The site on this DUF2059 domain-containing protein from Pedobacter puniceum is a long, greasy stretch of helices, rich in leucine, isoleucine and methionine, with polar residues scattered along it. The chemical problem is to cover that surface closely without crowding it or burying an unpartnered charge. Our minibinder has 71 residues and presents two helices to it. Nothing here has been measured: structures and binding outcomes alike are computed predictions.

Target sequence: MFIMNYFIVYIFLTITIGYHQVCFSQPKQEKIIELTKLMKQDSLMEKVIKSTLGPLLSQQNNLKTRLAMEKKINEMLPLINEMNEKLLENDLVKIYMNYFTETDIDELIKFYSSPIGRKLHSVSPTITKELITIVNQKYLPIILKTVSQN

Starting binder: MFGEYFATAASSLLAVLAELKPVVEELEEEAEDDDDDEEEKEELEELEKIIEKAKEKLSIAQSVLEGIPIQ

Folding the sequences together gives this model.
Amino acid sequence: MFIMNYFIVYIFLTITIGYHQVCFSQPKQEKIIELTKLMKQDSLMEKVIKSTLGPLLSQQNNLKTRLAMEKKINEMLPLINEMNEKLLENDLVKIYMNYFTETDIDELIKFYSSPIGRKLHSVSPTITKELITIVNQKYLPIILKTVSQN
Amino acid sequence: MFGEYFATAASSLLAVLAELKPVVEELEEEAEDDDDDEEEKEELEELEKIIEKAKEKLSIAQSVLEGIPIQ
Repeated sequence: MFIMNYFIVYIFLTITIGYHQVCFSQPKQEKIIELTKLMKQDSLMEKVIKSTLGPLLSQQNNLKTRLAMEKKINEMLPLINEMNEKLLENDLVKIYMNYFTETDIDELIKFYSSPIGRKLHSVSPTITKELITIVNQKYLPIILKTVSQN
Repeated sequence: MFGEYFATAASSLLAVLAELKPVVEELEEEAEDDDDDEEEKEELEELEKIIEKAKEKLSIAQSVLEGIPIQ
């Protein structure tokens, strides 16, 4: 009788603790979704693609060629934008669940809501484009020359 | 923050360049069938080379920044 009561209490506590842990994951996930909204860059990939490939399009004096390339780019942009929204809203949330505590997410939300966090958010697309340009113009020639000499 | 957007930007650019290649190739085939378009054919061949070089450079840059060995 006493052993059976102890097992019943133990099982109930184990179930209660397990149920409580599942409930706590919902508030963290909602906070990460809020964080991804603060980090989101509207039309970033469209801006990056158009600013990077725009010079290539402008070099095409043949109208047929330019229109064919523009058609393909415009066809892909909505798909790329949809991919990036799903990446941020679903995939990044799941990844952050594995690496950050709820307190860490609170601190990230506080940062990205702060004046310096908003500044970083606003300049990030420009920084990204400048880094891609530097890698392609400065560092890739060095790497390719080094590989070809070996 | 930067790593996430840089990887996404690089991957998106590679995808667009990869899809532009067959567009240019189709235009080259149409120009090849018309002897009057020799200058257009040469321009399209140069454009294809530019696209391939851009793809190669961007792929290598992405691999270096992600720590993937360069082949």

## Mutant 1: positions 40 and 57

If we change the binder's glutamate 40 to histidine and lysine 57 to arginine, we see tighter predicted binding. His40 rests against the target's Asn62, which glutamate only grazed. Arg57 keeps lysine's contact with the target's Leu140 and extends to Leu144. Both changes may cover more of the site's edge, and this becomes the working design.

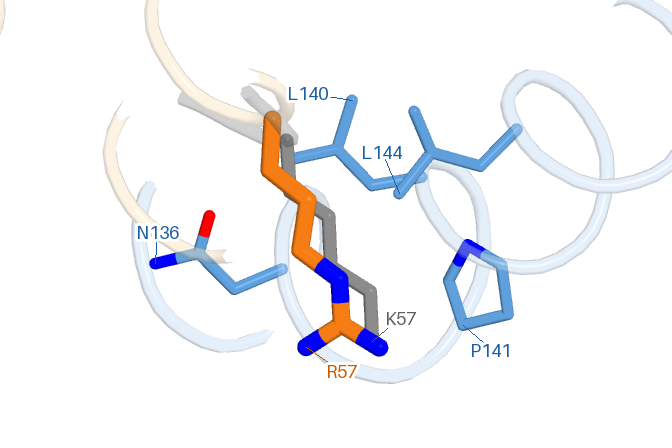
Lysine 57 to arginine near target Leu140 and Leu144, with the old side chain gray, the new one orange and target residues blue. These views use one predicted model apiece and draw its polar contacts as dashes; the text goes by what most predictions agree on, which may be fewer bonds.

## Mutant 2: positions 13, 16, 50 and 65

The verdict on leucine 13 to valine, valine 16 to isoleucine, isoleucine 50 to glutamine and leucine 65 to alanine is improved predicted binding. On the first helix, Val13 retains the target's Val48, Ile49 and Thr52 and adds Leu53, while Ile16 trades the target's Ile49 for Ile80. The binder's Gln50 and Ala65 make only glancing contact. Redistributing bulk along the first helix may improve the fit, though no change is isolated. All four carry forward.

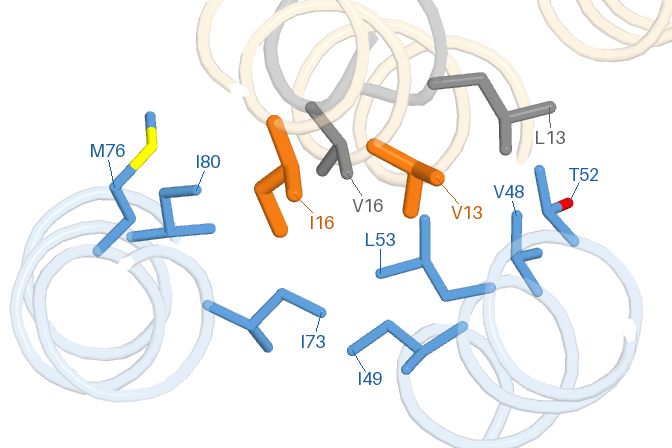
Leucine 13 to valine and valine 16 to isoleucine among target Val48, Ile49, Thr52, Leu53, Met76 and Ile80.

## Mutant 3: positions 19 and 60

After glutamate 19 to methionine and isoleucine 60 to methionine, the modelled interface is plausibly as stable as before. Met19 lies against the target's Lys72 and Met76, just as glutamate did, and Met60 firms up a faint contact with the target's Val135. The added hydrophobic contact brings no evident gain, so the working design stands.

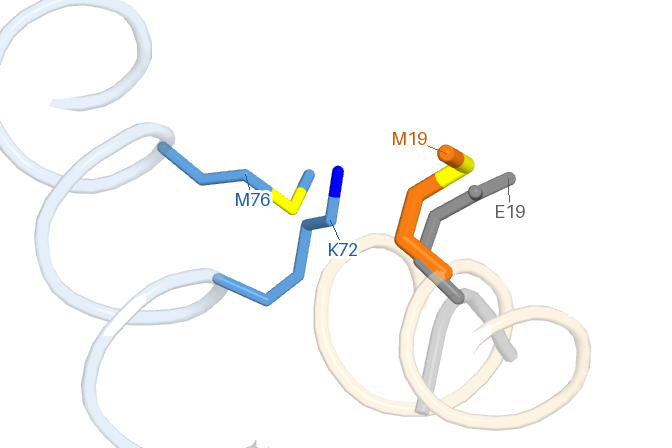
Glutamate 19 to methionine beside target Lys72 and Met76.

## Mutant 4: positions 1 and 15

With methionine 1 to aspartate and alanine 15 to leucine, the predicted complex is likely tighter than the working design's. Leu15 settles against the target's Met76, which alanine scarcely reached, while Asp1 largely gives up methionine's contacts with the target's Met39 and Tyr96. The new hydrophobic pairing is the more obvious explanation, but remains an inference. Both changes are kept.

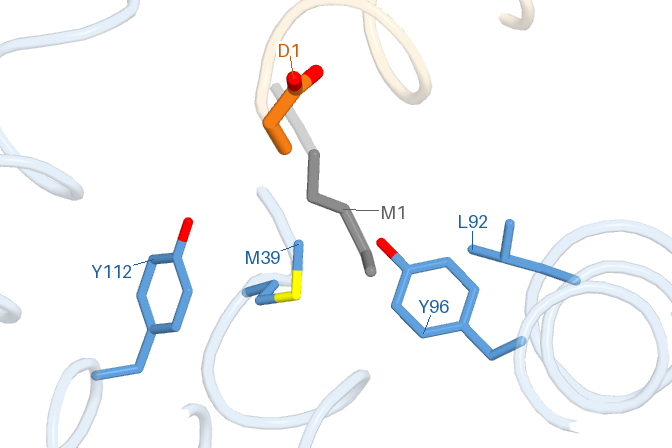
Methionine 1 to aspartate near target Met39, Tyr96 and Tyr112.

## Mutant 5: positions 12 and 58

For serine 12 to arginine with leucine 58 to phenylalanine, we'd expect binding much weaker than the working design's. Arg12 preserves serine's hydrogen bond to the target's Asn84 and adds Met83, and Phe58 sits more firmly on the target's Val48 and Thr52. However, the binder's Glu4 and Tyr5 lose their hydrogen bonds to the target's Tyr96 and Thr36 backbone. The extra bulk may lever the first helix out of place. Neither change stays.

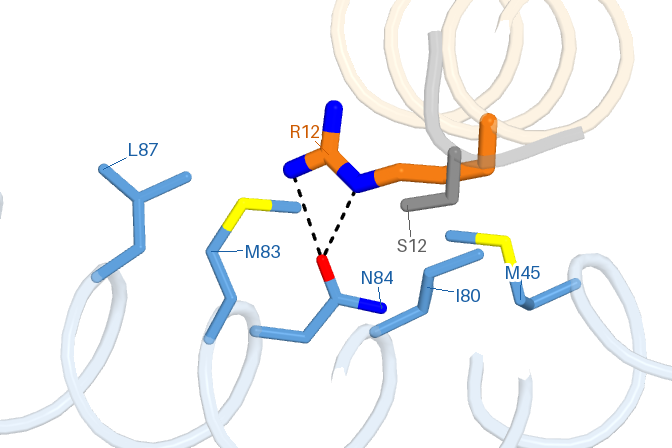
Serine 12 to arginine among target Met45, Ile80, Met83 and Asn84.

## Mutant 6: positions 13 and 64

If we introduce valine 13 to phenylalanine and valine 64 to methionine, predicted binding is far looser. Phe13 loses the target's Leu53, and Met64 leaves the target's Leu131, Ile132 and Val135 for Ile143. The whole binder shifts, pulling its Phe2 off the target's Gln41, Leu44 and Pro125. One or both replacements probably outgrow the available space, so the valines remain.

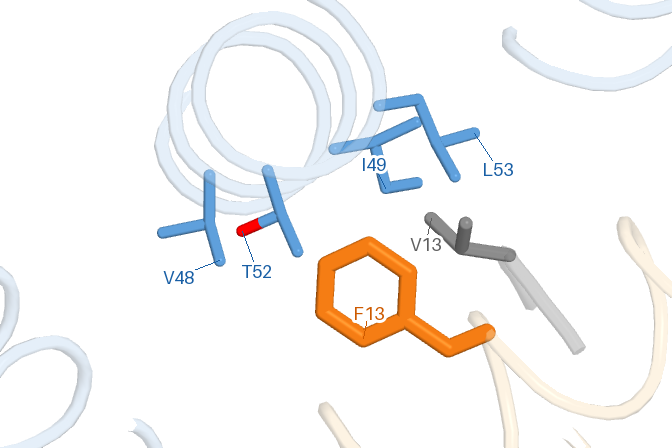
Valine 13 to phenylalanine against target Val48, Ile49, Thr52 and Leu53.

## Mutant 7: positions 2 and 58

The verdict on phenylalanine 2 to leucine with leucine 58 to glutamate is sharply reduced predicted binding. The binder can no longer be placed reliably, so there are no new contacts to read. Its Phe2 had spanned the target's Gln41, Leu44, Ser124, Pro125 and Thr128, and its Leu58 lay near the target's Val48. Losing the ring or bringing a charge to that nonpolar surface could be responsible. We drop both.

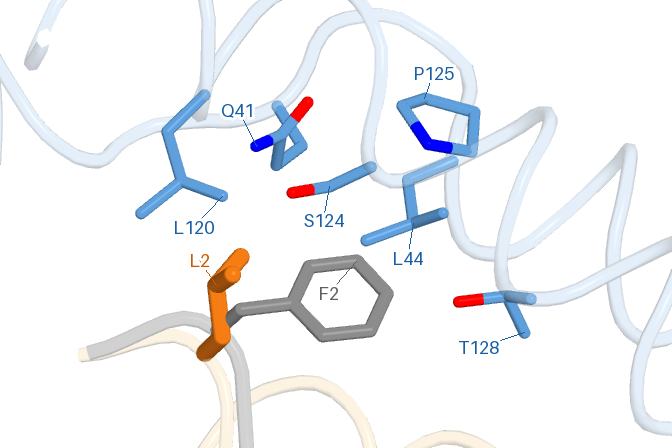
Phenylalanine 2 to leucine near target Gln41, Leu44, Ser124, Pro125 and Thr128.

## Mutant 8: positions 10 and 30

Following alanine 10 to serine and glutamate 30 to aspartate, the computed interface is plausibly no more or less stable. Ser10 only brushes the target's Val48, where alanine had no steady contact. Asp30 maintains the salt bridge to the target's Lys64, whose flexible side chain can presumably meet either acid. The working design stays.

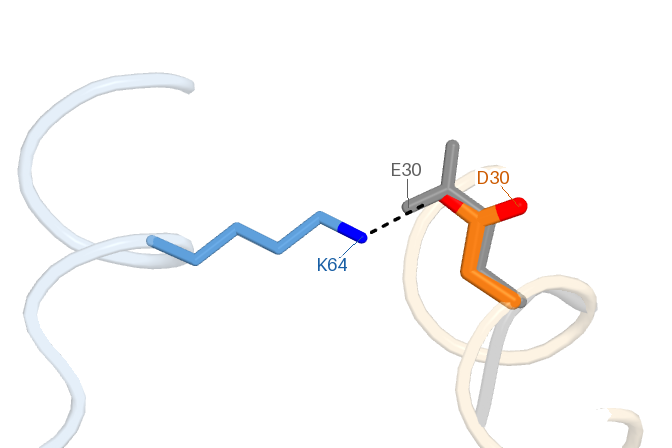
Glutamate 30 to aspartate opposite target Lys64.

## Mutant 9: positions 4 and 13

The complex bearing glutamate 4 to lysine and valine 13 to arginine is predicted to be far looser, and no trustworthy arrangement emerges. The binder's Glu4 had hydrogen-bonded to the target's Tyr96, while its Val13 nestled among the target's Val48, Ile49, Thr52 and Leu53. Burying arginine's charge there looks the likelier problem, although the pair cannot be separated. Both are discarded.

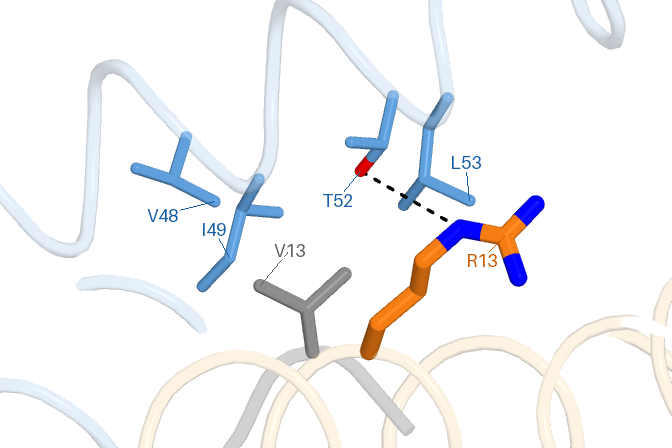
Valine 13 to arginine near target Val48, Ile49, Thr52 and Leu53.

## Mutant 10: positions 19 and 43

For glutamate 19 to asparagine with glutamate 43 to arginine, we'd expect binding on par with the working design's. Asn19 still meets the target's Lys72 and Met76, as glutamate and methionine did, suggesting a permissive position. Arg43 is as peripheral as its predecessor, skimming the target's Asn61. The binder's His40 loses a hydrogen bond to the target's Thr65 at no apparent net cost. Neither change is adopted.

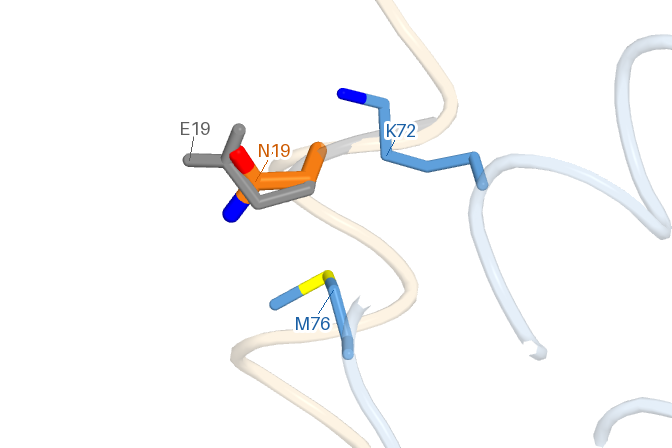
Glutamate 19 to asparagine beside target Lys72 and Met76.

## Mutant 11: positions 2 and 68

If we change phenylalanine 2 to valine and isoleucine 68 to methionine, we see looser predicted binding. Met68 keeps isoleucine's contact with the target's Leu131, but Val2 no longer reaches the target's Leu44 or Thr128, probably leaving that pocket underfilled. We keep neither. Since even valine permits a defined complex, Glu58 becomes the stronger suspect in mutant 7.

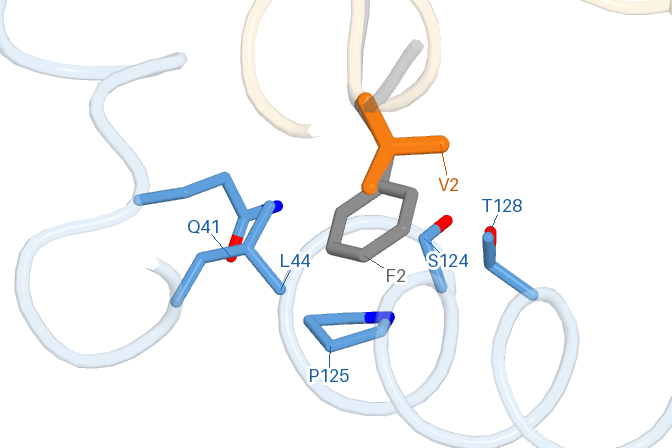
Phenylalanine 2 to valine among target Gln41, Leu44, Ser124, Pro125 and Thr128.

## Mutant 12: positions 4 and 5

The verdict on glutamate 4 to arginine with tyrosine 5 to arginine is essentially unchanged predicted binding. Arg4 forfeits the hydrogen bond to the target's Tyr96. Arg5 loses tyrosine's contacts with the target's Lys40, Gln41 and Leu88, but holds the backbone of Thr36 and adds a hydrogen bond to that of Met39, which may compensate. Position 4 can evidently carry a positive charge, further implicating Arg13 in mutant 9. The working design stands.

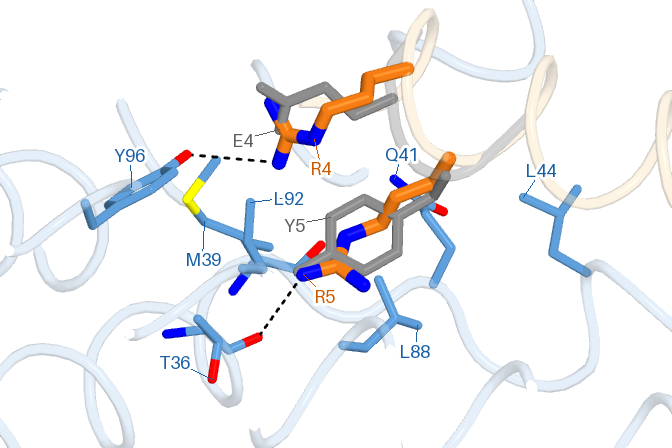
Tyrosine 5 to arginine and glutamate 4 to arginine near target Thr36, Met39, Gln41, Leu88 and Tyr96.

## Mutant 13: positions 27 and 47

After leucine 27 to alanine and leucine 47 to tyrosine, the modelled interface is plausibly much less stable, with the binder's placement left uncertain. Leu27 had covered the target's Lys64 and Thr65, and Leu47 the target's Gln60 and Met69. Alanine may leave a gap, tyrosine may crowd its neighbors, or both. The leucines stay.

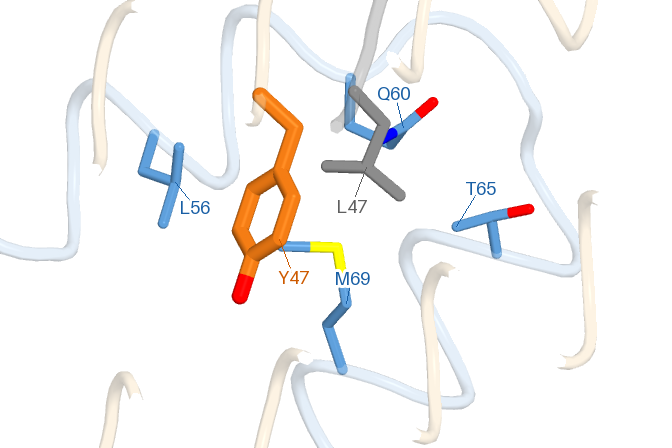
Leucine 47 to tyrosine near target Leu56, Gln60, Thr65 and Met69.

## Mutant 14: positions 2 and 4

With phenylalanine 2 to alanine and glutamate 4 to arginine, the predicted complex is likely looser than the working design's. Like valine, Ala2 falls short of the target's Leu44 and Thr128. Arg4 finds no steady partner, and the binder's Tyr5 loses its bond to the target's Thr36 backbone. Arg4 was tolerated in mutant 12, so the missing ring is the likelier cause. Neither change carries forward.

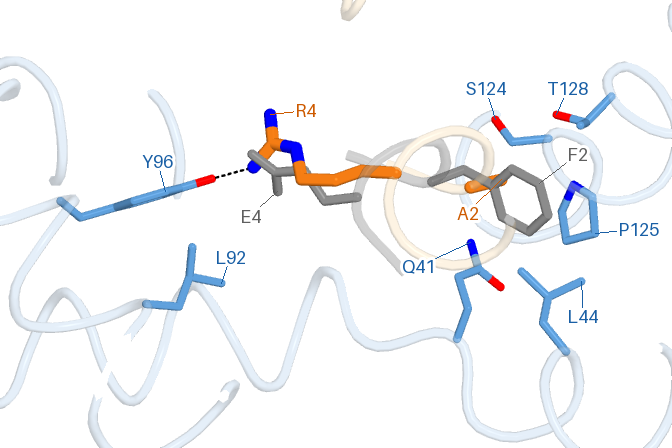
Phenylalanine 2 to alanine and glutamate 4 to arginine near target Leu44, Tyr96, Pro125 and Thr128.

## Mutant 15: positions 2, 5, 50 and 51

For phenylalanine 2 to tyrosine, tyrosine 5 to tryptophan, glutamine 50 to tryptophan and isoleucine 51 to leucine, we'd expect much weaker binding. Tyr2 slips from its pocket and merely grazes the target's Ile127 and Thr128. Trp5, without tyrosine's hydroxyl, loses the bond to the target's Thr36 backbone. Trp50 gains a hold on the target's Leu56 as Leu51 loosens one. Disruption near the binder's N-terminus may dominate, and all four are set aside.

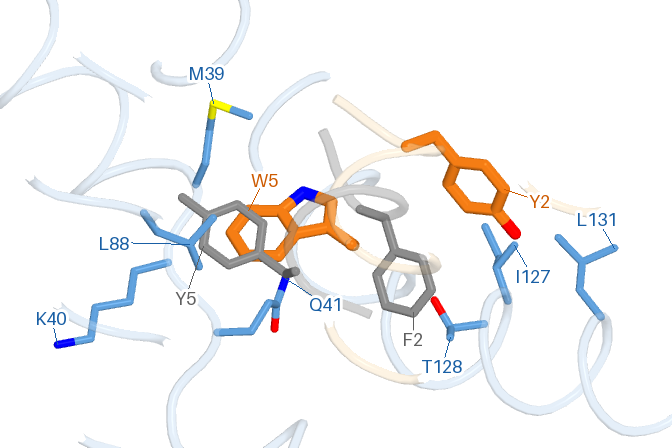
Tyrosine 5 to tryptophan and phenylalanine 2 to tyrosine near target Met39, Lys40, Leu88, Ile127 and Thr128.

## Mutant 16: positions 2 and 16

If we introduce phenylalanine 2 to tryptophan and isoleucine 16 to leucine, predicted binding loosens. Trp2 retains the ring's partners and even adds a hydrogen bond to the target's Thr128, so its own contacts don't explain the decline. Leu16 loses the target's Leu53, as does the binder's Val13, hinting at a poorer fit mid-helix. We retain neither change.

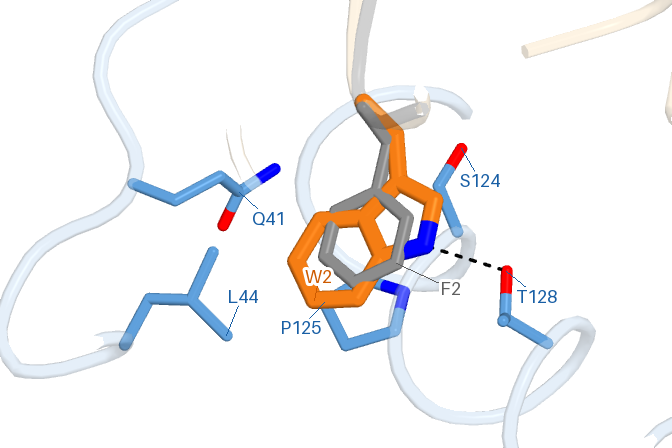
Phenylalanine 2 to tryptophan among target Gln41, Leu44, Ser124, Pro125 and Thr128.

## Mutant 17: positions 2 and 42

The verdict on phenylalanine 2 to alanine with glutamate 42 to lysine is reduced predicted binding. Position 42 has no steady target contact with either charge. Ala2 again misses the target's Leu44 and Thr128, and the binder's Glu4 and Tyr5 lose their hydrogen bonds. This repeat strengthens the inference that the ring steadies this end of the helix. The working design is unchanged.

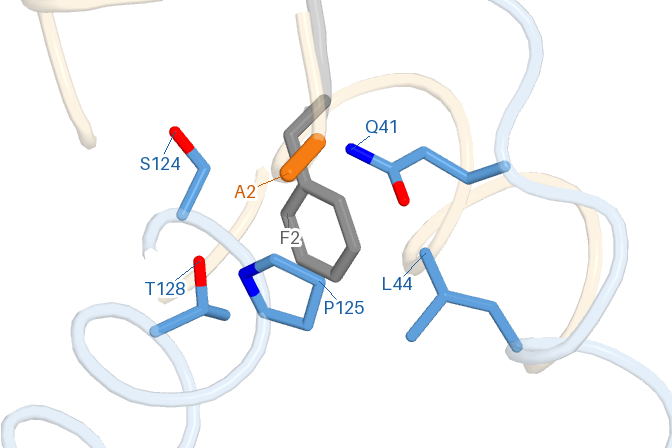
Phenylalanine 2 to alanine among target Gln41, Leu44, Ser124, Pro125 and Thr128.

## What the target wants

The best design is mutant 4, which also carries the changes from mutants 1 and 2. It is predicted to bind far better than the starting binder, with a confidently modelled interface.

Final binder: DFGEYFATAASSVLLILAELKPVVEELEEEAEDDDDDEEHKEELEELEKQIEKAKERLSIAQSVAEGIPIQ

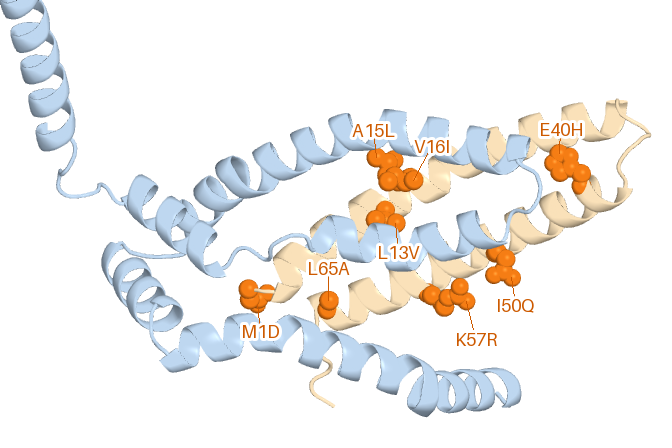
The final complex, with the target pale blue, the binder pale orange and side chains that differ from the start as orange spheres.

The predictions favor a first helix with phenylalanine at position 2, spanning the target's Leu44 and Thr128, and a donor at 5, tyrosine or arginine, for the target's Thr36 backbone. Further along they favor small serine at 12, compact valine at 13, leucine at 15 and isoleucine at 16, fitted to the target's hydrophobic stretch from Met45 to Leu53 and its Met76 and Ile80. Leucines at binder positions 27 and 47 and valine at 64 appear worth preserving, as do His40 and Arg57 at the edges. Either acid at 30 pairs with the target's Lys64, and position 19 is forgiving.

Because every mutant combines changes, individual assignments remain inferences. With that caution, the predictions argue against replacing the binder's Phe2, shrinking its Leu27, adding bulk at 12, 47 or 64, and putting a ring or a charge at 13 or 58.